# Fitting a minibinder to a Streptomyces C-glycoside deglycosidase subunit

This site consists largely of loops and strands, where aromatic and aliphatic side chains lie among arginines and exposed backbone groups. A binder has to cover the oily patches while finding partners for the polar atoms beside them. The target is a Streptomyces protein containing a C-glycoside deglycosidase beta subunit domain, and the binder is a 94-residue helical minibinder. Nothing here is measured in a lab: the structures are predicted, and each effect is judged by how the prediction rates the interface.

Target sequence: MFPDRLIVPEELGVEEDAGGATAVTFRVRLPWYRALPMDGLHLSDVAFDGRPVASDRLDVEIDGTWRPYEDVAGLRDAWWFVLDPLRVRVRGLEPVADGEHKVTATVGARVPYIVLGTEALVIKETLTRALPLNARSAA

Starting binder: SRDFTDEEIYLIDFIFRNIHEALEERNDPDAATFLEYHQELMRLIRGDRGDGDLLRAANKYAPLQQNESLRPFILDYVQYVISVRRRNIALQQQ

The binder's helix 1 runs past target F2, P3, R5, P31 to Y33 and the strand around I123. Helix 4 faces target W32, Y33, R34, Y113 and I114. Each candidate makes one substitution in the reference, the best design so far.

## I15V

I15V, in helix 1, ranks worse than the starting design. Isoleucine touches target W32, Y33 and I123, whereas valine, one carbon smaller, no longer reaches Y33. This hydrophobic patch appears to need the extra length.

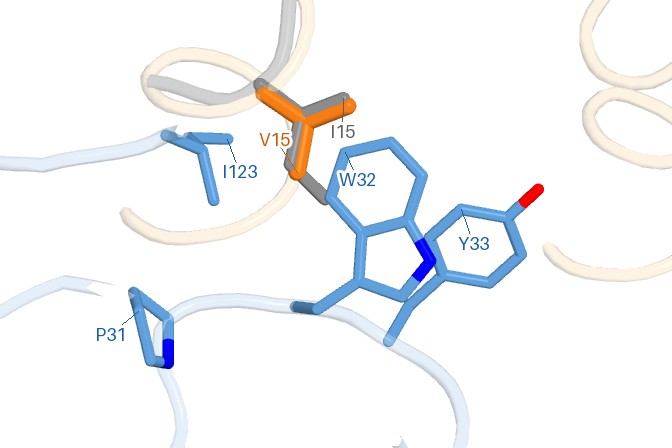
I15V near target P31, W32, Y33 and I123, with the old side chain gray, the new one orange and target residues blue. These views use one predicted model apiece and draw its polar contacts as dashes; only those that persist from model to model count as bonds in the text.

## E7M

With E7M, earlier in helix 1, predicted binding is sharply reduced. Glutamate lies against target R5 and forms a salt bridge with it. Methionine keeps the contact but cannot pair with the charge, the likely cost. Binder P72 also loses target Y113, and a new salt bridge from binder R26 to target E119 does not make up the difference.

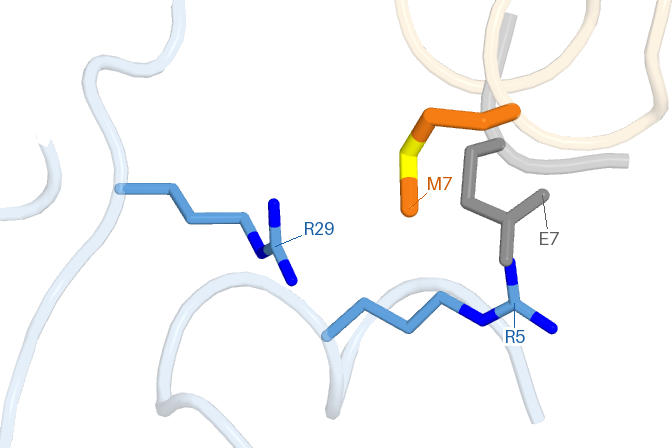
E7M with target R5 and R29.

## D76F

D76F, in helix 4, scores far below the reference. Aspartate hydrogen-bonds to target Y33 and forms a salt bridge with R34, while phenylalanine only grazes R34. Binder L11 and F73 also lose Y33, and F73 loses W32, suggesting that the aspartate helps seat the surrounding hydrophobic contacts.

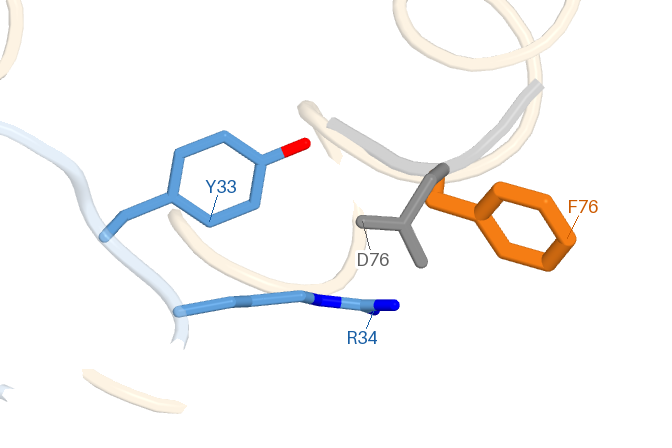
D76F with target Y33 and R34.

## D76Q

D76Q underperforms in silico. Glutamine hydrogen-bonds to target R34, but the salt bridge and the bond to Y33 disappear. Binder L11 and F73 again lose Y33, although binder R17 gains a salt bridge to target E125. A neutral polar group seems only a partial replacement for the short carboxylate.

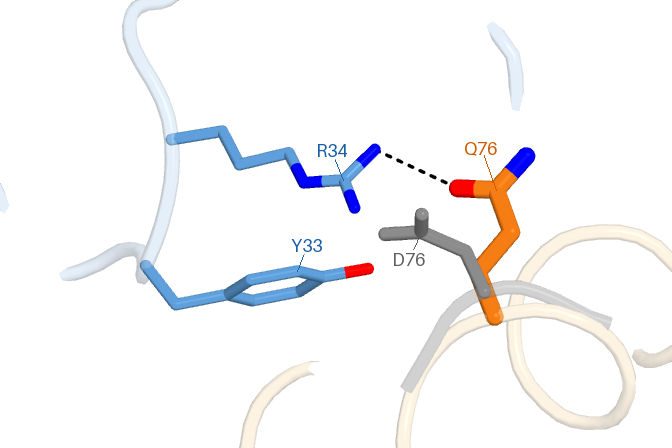
D76Q with target Y33 and R34.

## S69E

The loop substitution S69E ranks worse. Serine hydrogen-bonds to the backbone of target V115 and touches L116. Glutamate touches both but bonds to the backbone of G117 instead, while binder I19 gains target L121. The original bond, made by a small residue, may suit this loop better.

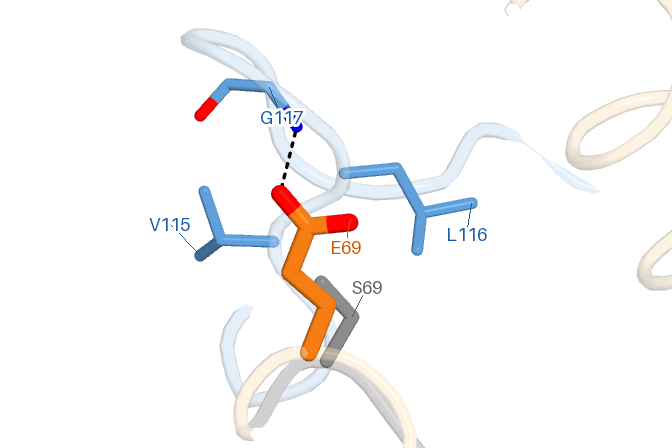
S69E with target V115, L116 and G117.

## I19Y

Predicted binding is reduced by I19Y in helix 1. Isoleucine only brushes target W32 and L121, whereas tyrosine rests against both and adds I114. These fuller contacts do not explain the decline, though the bulky ring or its hydroxyl may fit poorly.

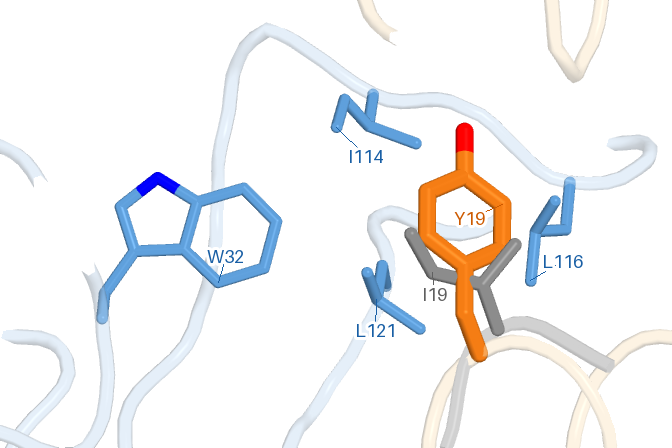
I19Y with target W32, I114, L116 and L121.

## D76Y

D76Y ranks far worse. Despite its hydroxyl, tyrosine replaces neither of the aspartate's polar interactions and makes no lasting contact with the target. Binder F73 loses target W32, Y33 and I114 as well. Every replacement tried here removes the charge and disturbs F73, and the aromatic ones cost most, probably because their bulk adds to the problem.

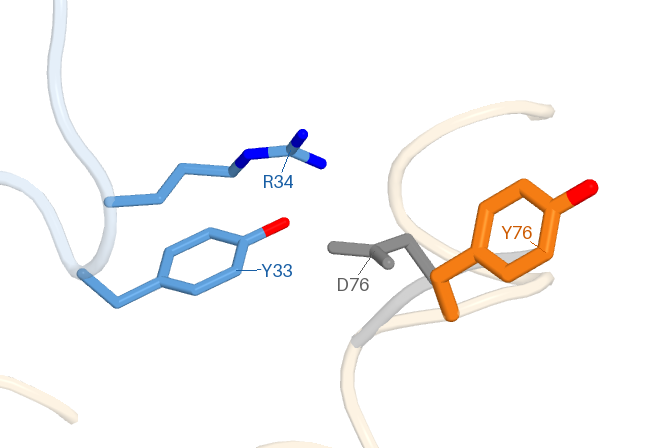
D76Y with target Y33 and R34.

## Y80L

Y80L, further along helix 4, scores far below the reference. Both side chains touch target Y33. Elsewhere, binder Y10 loses target P3 and binder R17 pairs with target E125. These shifts hardly account for so large a drop, but leucine may be a poor substitute for a broad ring beside Y33.

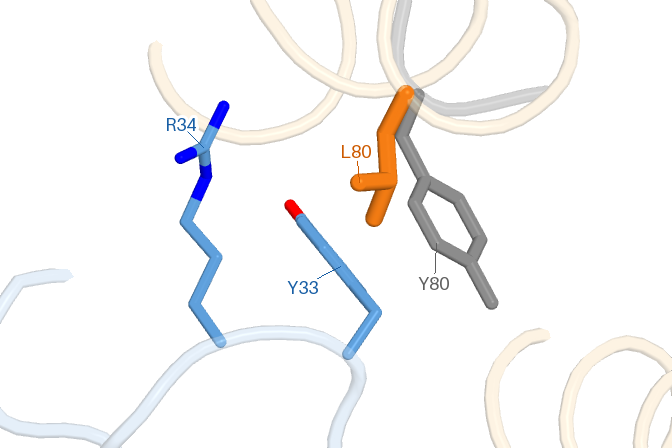
Y80L with target Y33 and R34.

## N18Q

N18Q, in helix 1, outperforms the starting design in silico. Both amides lie against target I123 and hydrogen-bond to the backbone of K124, while binder Y10 loses target P3 and binder I15 loses I123. The contacts offer no clear reason for the gain, though the longer glutamine may reach the strand more comfortably. This candidate becomes the reference.

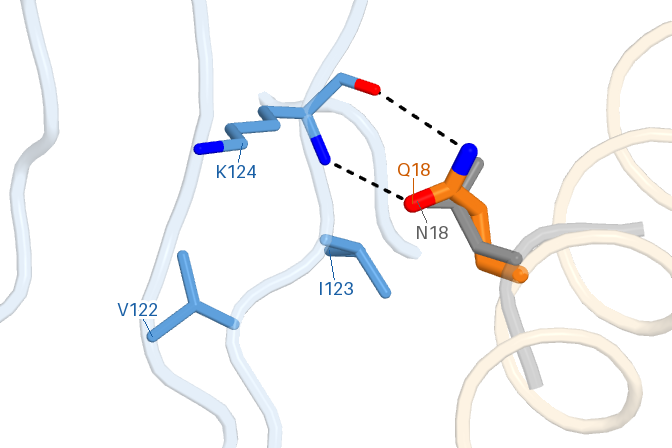
N18Q with target V122, I123 and K124.

## Y77Q

Y77Q, in helix 4, leaves predicted binding essentially unchanged. Tyrosine lies against target Y33, which glutamine scarcely reaches, so this ring seems to contribute little overall. The reference keeps Y77.

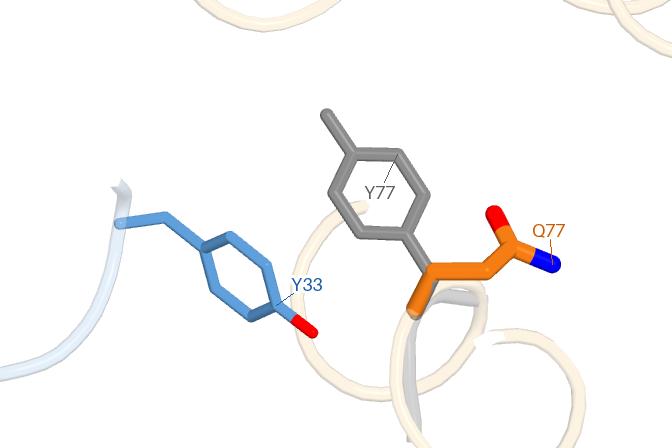
Y77Q with target Y33.

## Y77I

With Y77I, predicted binding is improved. Isoleucine preserves the contact with target Y33, and neighbouring binder D76 now nestles against that ring too, although binder F14 loses target I123. A compact hydrophobe may let helix 4 settle around Y33 better than tyrosine or glutamine does. The reference now carries N18Q and Y77I.

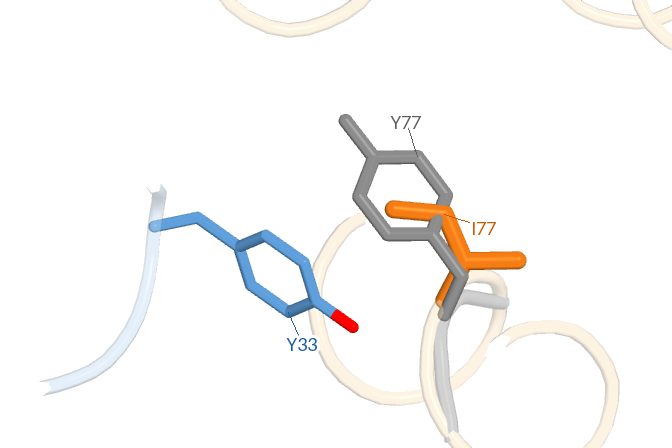
Y77I with target Y33.

## R26G

R26G, in helix 1, ranks level with the reference. Arginine touches target L116 and glycine has no persistent contact, so this interaction appears dispensable. The substitution is not carried forward.

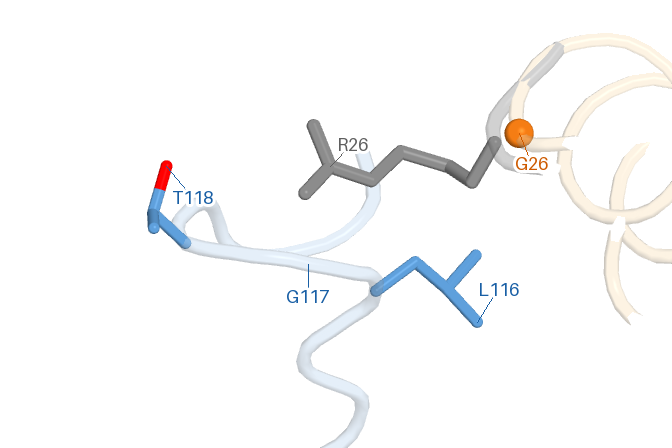
R26G with target L116, G117 and T118.

## Y80P

Y80P underperforms by a wide margin in silico. Position 80 loses target Y33, and binder F73 loses both W32 and Y33. New contacts from binder E7 to target F2 and binder L23 to target L116 do not compensate. Like leucine, proline removes the aromatic ring, and with no backbone NH it may also distort helix 4.

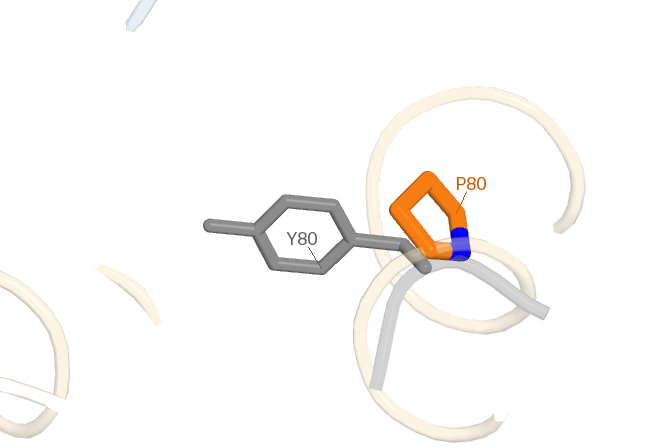
Y80P, with the old binder overlaid on the new pose and no target residue near enough to draw.

## F14Y

F14Y, in helix 1, scores below the reference. Phenylalanine touches target P31, K124 and E125. Tyrosine touches I123 and E125 and hydrogen-bonds to the K124 backbone, while binder Q18 loses its own bond there. Binder L11 also loses target W32, though binder Y80 gains target R34. The added hydroxyl seems to displace an existing bond and draw the ring away from P31.

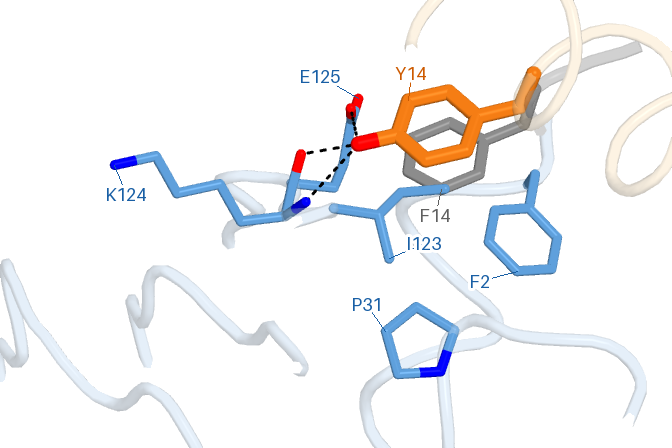
F14Y with target F2, P31, I123, K124 and E125.

## F4Y

F4Y scores on a par with the reference. Neither ring holds a contact with the target from this loop before helix 1, so the hydroxyl presumably has little to affect. F4 stays.

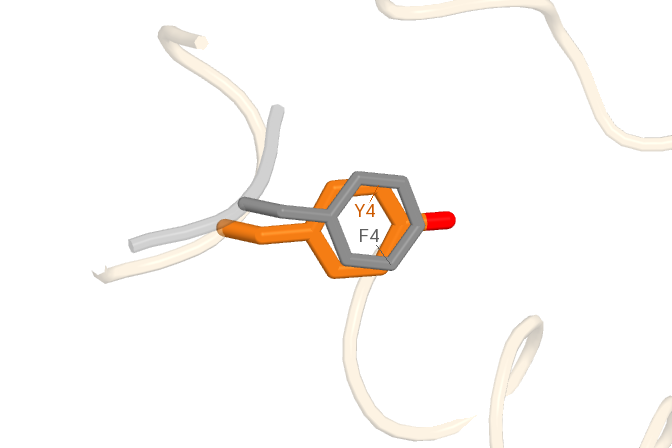
F4Y, with no target residue near enough to draw.

## F73V

F73V, in helix 4, ranks worse. Phenylalanine spans target W32 and Y33, whereas valine touches W32 and I114. Binder L11 also loses Y33, while binder F14 regains target I123. Valine is probably too small to cover both aromatic residues.

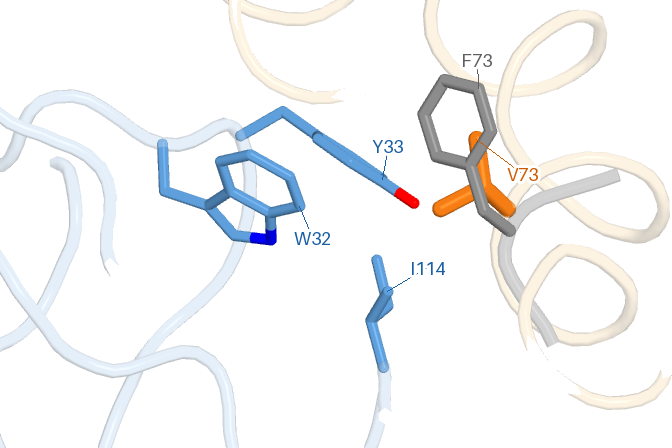
F73V with target W32, Y33 and I114.

## The resulting design

The best design combines N18Q and Y77I. It ranks better than the start, and its interface is predicted with confidence.

Final binder: SRDFTDEEIYLIDFIFRQIHEALEERNDPDAATFLEYHQELMRLIRGDRGDGDLLRAANKYAPLQQNESLRPFILDIVQYVISVRRRNIALQQQ

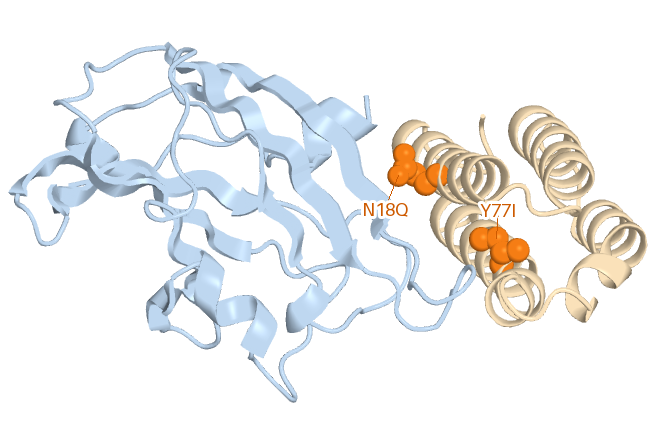
The final complex, with the target pale blue, the binder pale orange and the side chains changed by N18Q and Y77I as orange spheres.

## What this target wants from a binder

The predictions favor a binder that surrounds target W32 and Y33. Binder L11, I15 and F73 touch both, and I77 and Y80 flank Y33. The preferred side chains are isoleucine at 15 and 77, phenylalanine at 73 and tyrosine at 80. Beside them, aspartate at 76 ties target Y33 to R34.

Along helix 1, the predictions favor glutamine at 18 for the target K124 backbone, with phenylalanine next to it at 14. Glutamate is preferred to methionine at 7, near target R5, although the final model shows contact there without the salt bridge. Serine is preferred to glutamate at 69, facing the target V115 backbone. Binder positions 4 and 26 tolerate the substitutions tried.

The largest predicted losses come from putting methionine at 7, an aromatic ring at 76, or leucine or proline at 80. Shrinking 15 or 73 to valine and placing tyrosine at 14 or 19 are also disfavored, even where new contacts appear.